# Fitting a nanobody to the RsbT antagonist protein RsbS

The nanobody in this series covers a mostly helical patch of the RsbT antagonist protein RsbS. Glycines lie among isoleucines and leucines there, with charged side chains nearby and a loop alongside. All the structures and outcomes that follow come from a structural model, so they are plausible predictions that no experiment has checked.

Target sequence: MDRIPILRMGAILLVTIQVEMHDQTALQLQDDLASRIVDTGASGVLIDISALTMVDSFIGRMLIGISGISRLLDAQTVVVGIQPAVAITLVELGLSLDGVRTALNVERGMQILQAADKGRPIGR

Starting nanobody: QLQLVESGGGLVQAGGSMRLSCAASRNIEYLIMGWHRQAPGKQRELVAKIVNTITKYADSVKGRFTISRDNTKNTVYLQMNSLKVEDTAVYYCAADDIVTEIDYWGQGTQVTVSS

In silico complex, binder last:
């Protein structure tokens, strides 16, 4: 059973997407992320796709789905490491990530998520 | 634009059941769908949300209410069981478009639970 590791960095969960992902692995990741957000109270999810040189509609829909799950659970999602060819393909497939924050790399993504966390009301 | 039309509300006795429906004017696959309610003199509160297979419920309705959806009919449901007088409220369907971040609301449907 292939499971994508979810690393915890304070209030933020980190996931790195590898090039070979089966449908069942992607569904399991969504469930695992939901469980980890609830269990840890994480306020942010950082998804690193820098290892992806190509994407299809399945990967694009998975990223949108993860963002929706995170938002439902009151967490924000940042996607990092989007290569130029990948960004073009997502637009051509009609899978714009306008509703999902993006950043150049993990460092910048962490800064975005940490800034958003500091703006949260105490006792949310 | 997205239009949401609620139906199924009305009068029901305490202990009874009722199902609300929310028909959307377009595909709901990538929307966070949900139900909120507003009782007289209270603030609007979340009842339930759904995206994909993941659901979230207010503590006051856990175990009694079930949110579900049928993407082929662009419809979201709220099954309400073991109804209490405290559940009396106007129930609103809501949609959050994950891609555009635009929120949409229905006009609401009245649910009245009598003792």
């Amino acid at each position: 059973m292939d499971r994508i590791p979810i690393l915890r960095m304070g209030a933020i969960l980190l996931v790195t997407i590898q090039v070979e992902m089966h449908d069942q692995t992607a569904l399991q990741l969504q469930d695992d992320l939901a469980s980890r957000i609830v269990d840890t109270g994480a306020s942010g999810v950082l998804i690193d796709i820098s290892a992806l040189t190509m994407v299809d509609s399945f990967i694009g829909r998975m990223l949108i789905g993860i963002s929706g799950i995170s938002r439902l659970l009151d967490a924000q999602t940042v996607v990092v490491g989007i290569q130029p060819a990948v960004a073009i393909t997502l637009v051509e497939l009609g899978l714009s990530l306008d509703g999902v924050r993006t950043a150049l790399n993990v460092e910048r993504g962490m800064q975005i998520l940490q800034a958003a966390d500091k703006g949260r009301p105490i006792g949310r | 634009q997205l239009q949401l039309v609620e139906s199924g509300g009305g009068l029901v006795q305490a202990g009874g059941s009722m199902r609300l429906s929310c028909a959307a004017s377009r595909n709901i696959e990538y929307l966070i769908m949900g139900w909120h309610r507003q009782a007289p003199g209270k603030q609007r509160e979340l009842v339930a949300k759904i995206v994909n297979t993941i659901t979230k419920y207010a503590d006051s309705v856990k175990g009694r209410f079930t949110i579900s959806r049928d993407n082929t009919k662009n419809t979201v449901y709220l099954q309400m069981n073991s109804l209490k007088v405290e559940d009396t409220a106007v129930y609103y369907c809501a949609a959050d478009d994950i891609v555009t971040e635009i929120d949409y609301w229905g006009q609401g449907t009245q649910v009245t639970v009598s003792s």

Residues are numbered sequentially along each chain, not by an antibody scheme, and CDR1 to CDR3 are the nanobody's binding loops. Each design is built from and compared with the working design, the best one so far.

1. Lys49→Leu, in CDR2, is predicted to diminish binding. The lysine rests against target Leu72, and with leucine the model cannot place the nanobody reliably. Leucine would seem a natural partner for another leucine, so this contact alone does not explain the loss.

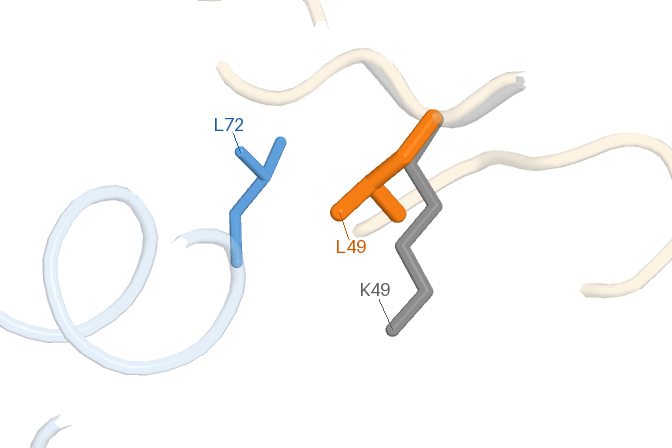
Lys49→Leu beside target Leu72, overlaid on the earlier pose, with the old side chain gray, the new one orange and the target blue. Dashes in these pictures mark polar contacts in a single prediction; the text goes by what most predictions agree on, which may be fewer bonds.

2. Ile32→Tyr, in CDR1, gives a predicted loss. The isoleucine lies against target Gly68 and Arg71, whereas the edited nanobody has no dependable pose. A glycine lets a partner come close to the helix backbone, perhaps too close for an aromatic ring at this position.

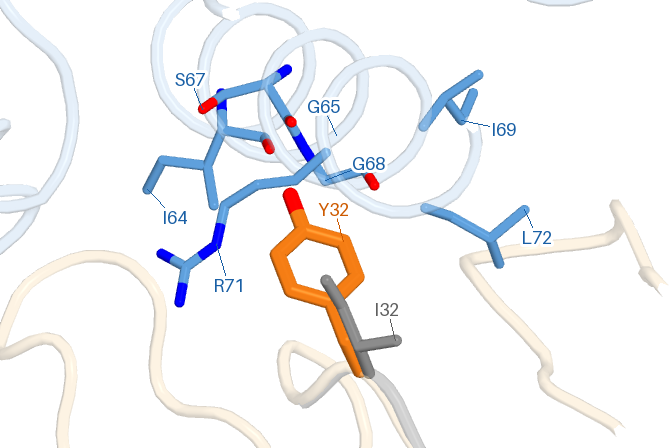
Ile32→Tyr overlaid on the earlier pose, near target Gly68, Arg71 and Leu72.

3. Asp96→Ala, in CDR3, is computed to be unfavorable. The aspartate forms a salt bridge, a pairing of opposite charges, with target Arg71. Alanine cannot do this, which may be why the nanobody's placement becomes uncertain.

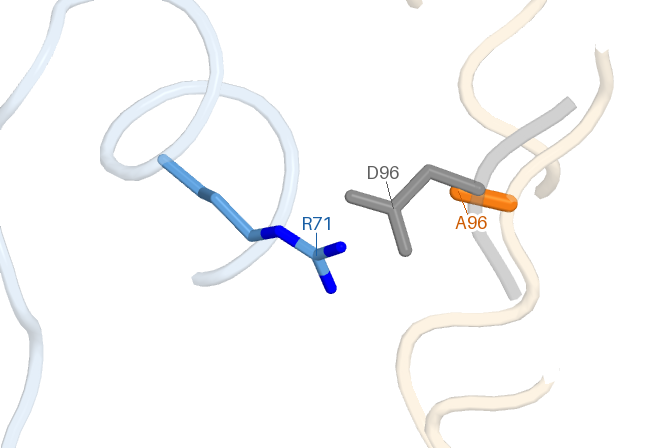
Asp96→Ala beside target Arg71.

4. Tyr30→Leu in CDR1 and Asp96→Glu in CDR3 bring a large predicted gain. Leucine gives up the tyrosine's hydrogen bond to target Arg61 but still sits against that residue and Ile64. Glutamate keeps the negative charge, though here it only grazes target Arg71. The contacts do not explain so large a gain, and neither edit can take sole credit. Both enter the working design.

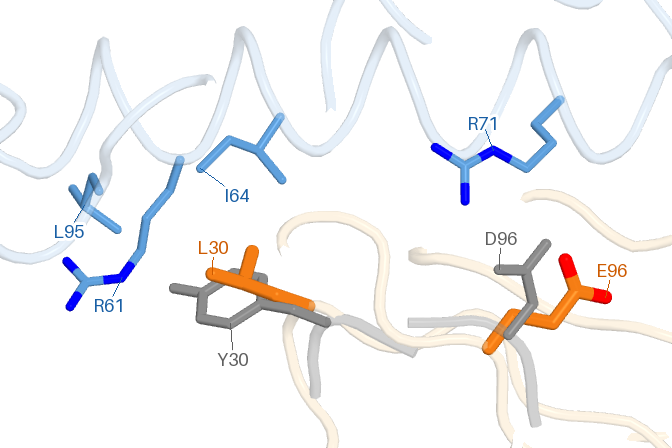
Tyr30→Leu and Asp96→Glu with target Arg61, Ile64, Arg71 and Leu95.

5. Val51→Ser in CDR2, with the reversal Glu96→Asp, is predicted to diminish binding sharply. The valine covers target Gly68, Ile69 and Leu72, and the glutamate brushes Arg71, but after the edits no reliable complex emerges. A small polar serine probably suits that greasy patch poorly, although the shorter acid may also contribute.

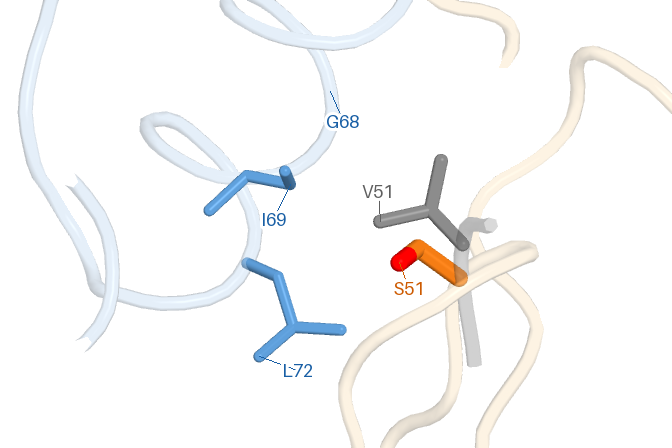
Val51→Ser facing target Gly68, Ile69 and Leu72.

6. For Lys56→Asp, in CDR2, the result is a large predicted loss. The lysine lies along target Leu72, hydrogen-bonds to its backbone and pairs with target Asp74. Aspartate would set one negative charge against another, a likely reason the model finds no convincing arrangement.

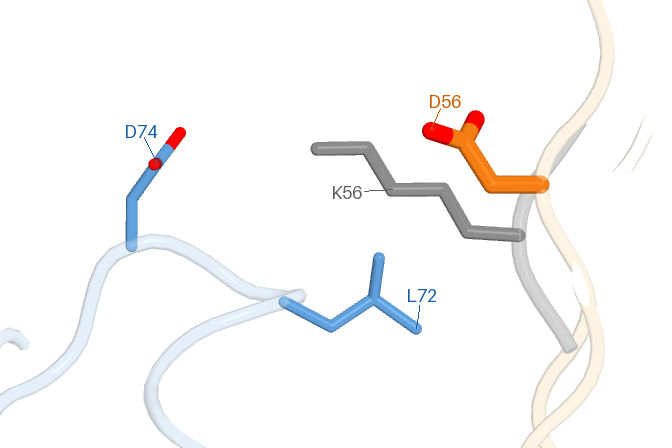
Lys56→Asp beside target Leu72 and Asp74.

7. Lys49→Val and Asn52→Leu, both in CDR2, are computed to be strongly unfavorable. In the working design, the lysine touches target Leu72 and the asparagine hydrogen-bonds to target Gln30. The edited nanobody has no trustworthy pose, and this design alone cannot separate the two effects.

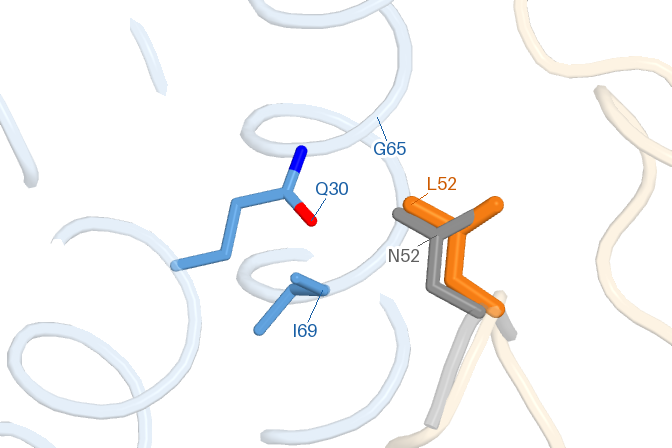
Asn52→Leu overlaid on the earlier pose, with target Gln30, Gly65 and Ile69.

8. Asn52→Leu by itself is predicted to boost binding. The hydrogen bond to target Gln30 gives way to contacts with target Gly65 and Ile69, while nanobody Ile98 loses touch with target Ile64. Covering nonpolar helix surface seems to be worth more than the polar bond. The edit joins the working design, and it points to Lys49→Val as the likely problem in design 7.

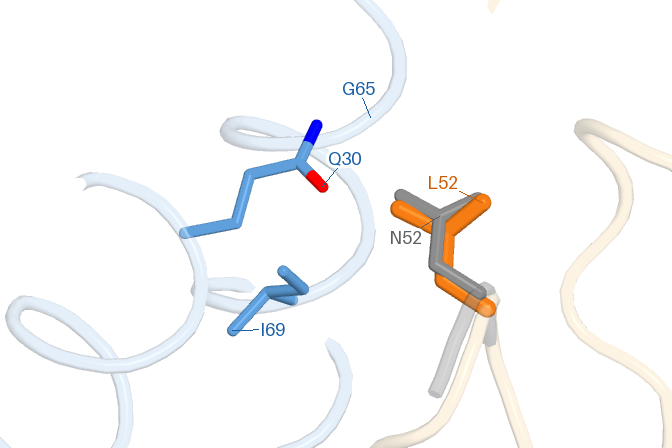
Asn52→Leu among target Gln30, Gly65 and Ile69.

9. Val51→Ile in CDR2 and Glu101→Asp in CDR3 yield a predicted gain. Each keeps its target partners: Gly68, Ile69 and Leu72 for position 51, and Gly99 for position 101. Elsewhere, nanobody Ile98 reaches target Gly99, and nanobody Val99 gains a contact with target Leu95 and a backbone hydrogen bond to target Ser96, although nanobody Leu52 leaves target Ile69. A fuller fit on the helix or a closer hold on the loop could be responsible. Both edits are carried forward.

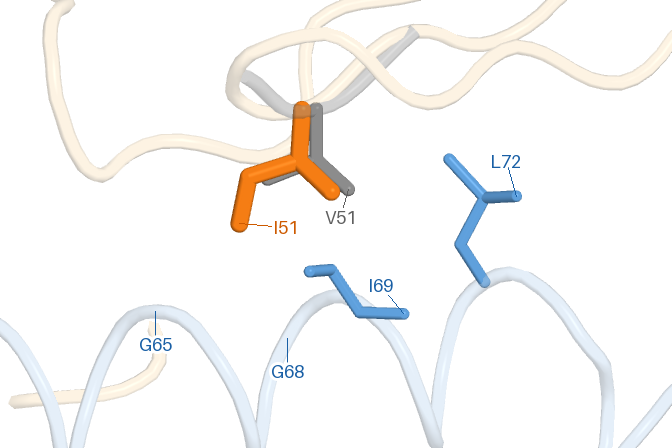
Val51→Ile with target Gly65, Gly68, Ile69 and Leu72.

10. Ile98→Pro and Val99→Leu, in CDR3, produce a large predicted loss. The isoleucine touches target Ile64, Gly68, Arg71 and Gly99 and shares a backbone hydrogen bond with that last residue. Proline retains only Gly68. The leucine keeps target Ile64 but trades the valine's links to target Leu95, Ser96 and Asp98 for a backbone bond to Gly99. Proline's rigid ring and missing amide hydrogen may reshape CDR3, and new salt bridges from nanobody Asp101 and Asp103 to target Arg71 apparently cannot compensate.

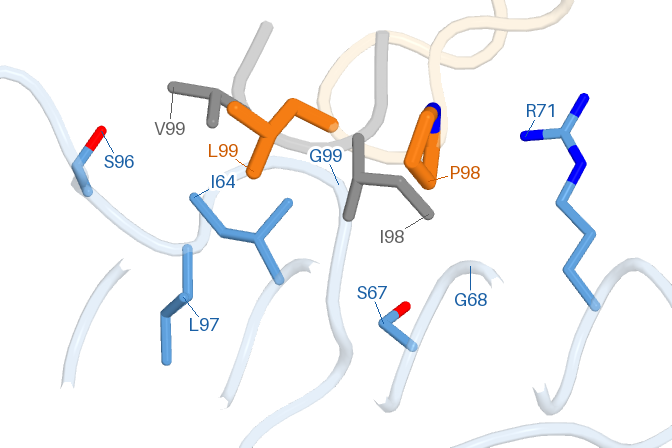
Ile98→Pro and Val99→Leu near target Ile64, Gly68, Ser96 and Gly99.

11. Together, Glu96→Trp and Val99→Tyr are predicted to diminish binding greatly. In the working design, the glutamate now forms a salt bridge with target Arg71. Tryptophan leans on that arginine and target Ile122 but offers no charge. The tyrosine engages target Ser96, Leu97 and Gly99 while dropping the valine's contacts with Ile64 and Leu95, and nanobody Ile98 loses its backbone bond to the loop. Lost charge and added bulk are both plausible causes.

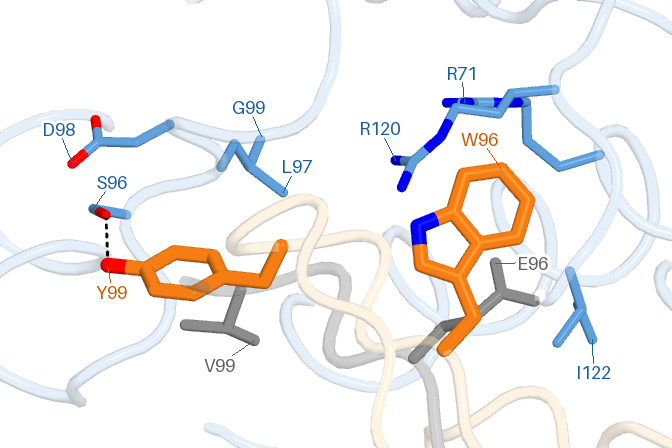
Glu96→Trp and Val99→Tyr near target Arg71, Ser96, Leu97, Gly99 and Ile122.

12. Ile32→Tyr combined with Ile98→Arg is computed to be highly unfavorable. Both isoleucines sit against target Gly68 and Arg71, and their replacement leaves the pose unresolved. The tyrosine already fares poorly alone in design 2, and the arginine may add repulsion from target Arg71.

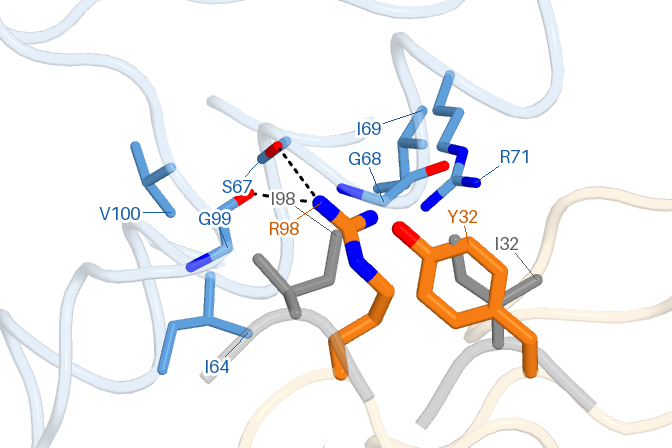
Ile32→Tyr and Ile98→Arg near target Ile64, Gly68, Arg71 and Gly99.

13. The charge reversal Glu96→Lys leads to a predicted loss. Lysine still touches target Arg71, but two neighboring positive charges replace the salt bridge. Nanobody Asp101 pairs with the arginine instead, while nanobody Ile98 loses its hold on target Gly99. Repulsion is the simplest reading, consistent with the cost of removing the acid in design 3.

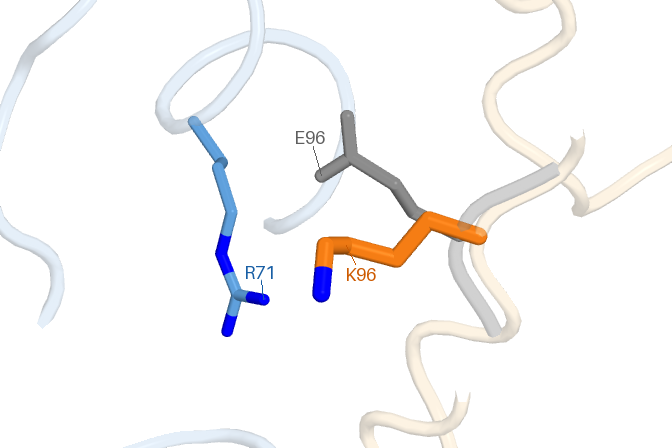
Glu96→Lys beside target Arg71.

14. Leu30→Trp, in CDR1, is predicted to diminish binding. Both side chains touch target Arg61, but tryptophan meets target Gly65 in place of Ile64. A compact leucine may simply fit against that isoleucine better than a broad ring does.

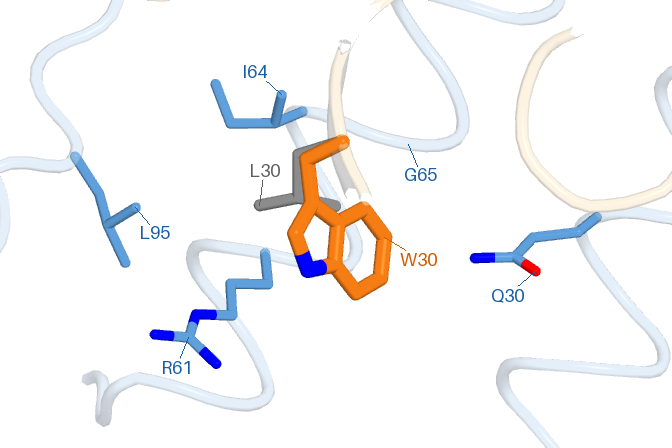
Leu30→Trp near target Arg61, Ile64 and Gly65.

15. With Ile98→Tyr and Thr100→Ile, in CDR3, the predicted loss is large. Tyrosine stays on the helix, adding target Ser67 and a hydrogen bond to the backbone of Ile64, but lets go of target Gly99. Nanobody Val99 also loses target Ile64 and Leu95 and its backbone bond to Ser96. The threonine only skims target Asp98, and its replacement finds no lasting partner. The weaker grip on the target loop probably matters, though neither edit is tested alone.

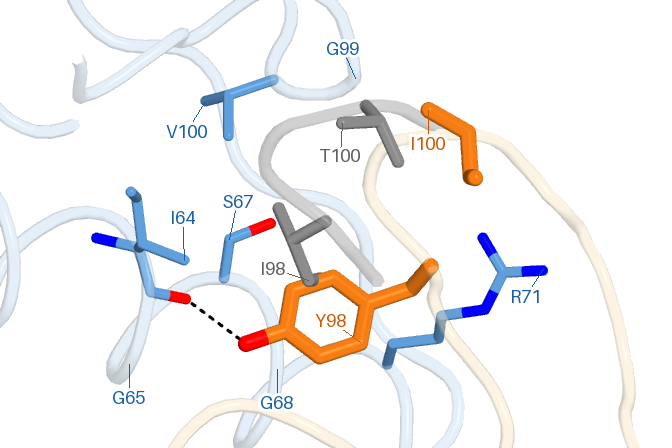
Ile98→Tyr and Thr100→Ile with target Ile64, Ser67, Gly68, Arg71 and Gly99.

16. Ile98→Phe and Val99→Leu are computed to be unfavorable. Like tyrosine, phenylalanine lies on target Ile64, Ser67, Gly68 and Arg71 without the backbone bond to Gly99. The leucine touches target Ile64 and Gly99 but lacks the valine's hydrogen bonds to Ser96 and Asp98. Again, extra helix contact seems a poor exchange for bonds to the loop.

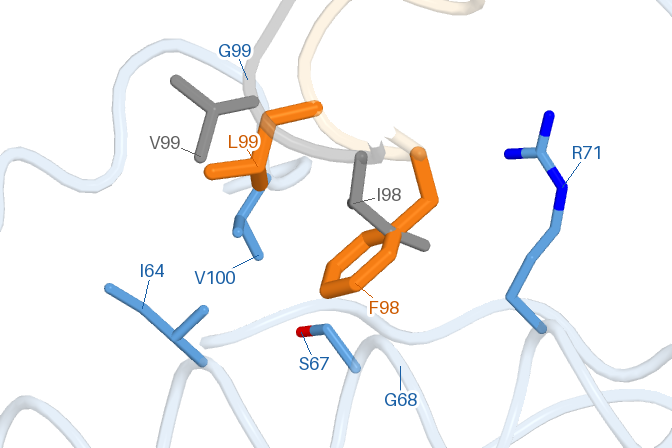
Ile98→Phe and Val99→Leu near target Ile64, Ser67, Arg71 and Gly99, with the earlier nanobody overlaid on the new pose.

Design 9 ranks best overall, with a confidently modelled interface and a large predicted gain over the start. It carries Tyr30→Leu, Val51→Ile, Asn52→Leu, Asp96→Glu and Glu101→Asp.

Its sequence: QLQLVESGGGLVQAGGSMRLSCAASRNIELLIMGWHRQAPGKQRELVAKIILTITKYADSVKGRFTISRDNTKNTVYLQMNSLKVEDTAVYYCAAEDIVTDIDYWGQGTQVTVSS

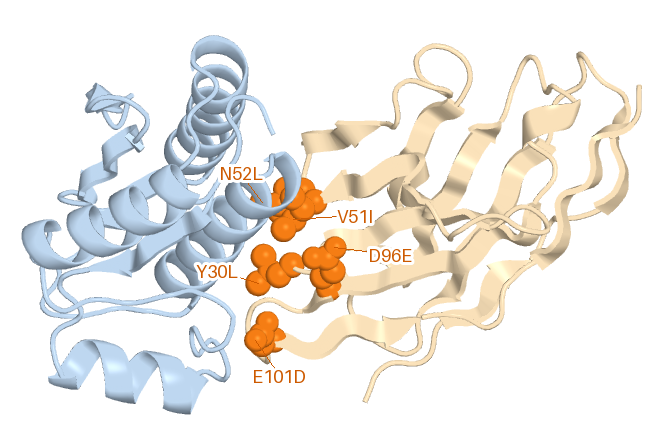
The whole final complex, with RsbS pale blue, the nanobody pale orange and the side chains that differ from the start as orange spheres.

Against this surface, the predictions favor medium-sized aliphatic side chains along the helices. Nanobody Leu30 covers target Arg61 and Ile64, while nanobody Ile32, Ile51 and Ile98 gather around target Gly68. In the best design, nanobody Leu52 rests on target Gln30 and Gly65, and the unedited Ile54 on target Ala34 and Ile69. Nanobody Ile98 and Val99 also tie CDR3 to the target loop through backbone hydrogen bonds.

Around that core, the predictions favor complementary charges: glutamate at nanobody position 96 for target Arg71, and lysine at 56 for target Asp74. They also favor keeping nanobody Lys49 beside target Leu72. They argue against removing or reversing these charges, and against large rings at nanobody positions 30 and 32. On the less direct evidence of paired edits, they also disfavor serine at 51 and proline or bulkier side chains in place of the Ile98 and Val99 pair, whose compact, branched shapes appear to reach both helix and loop.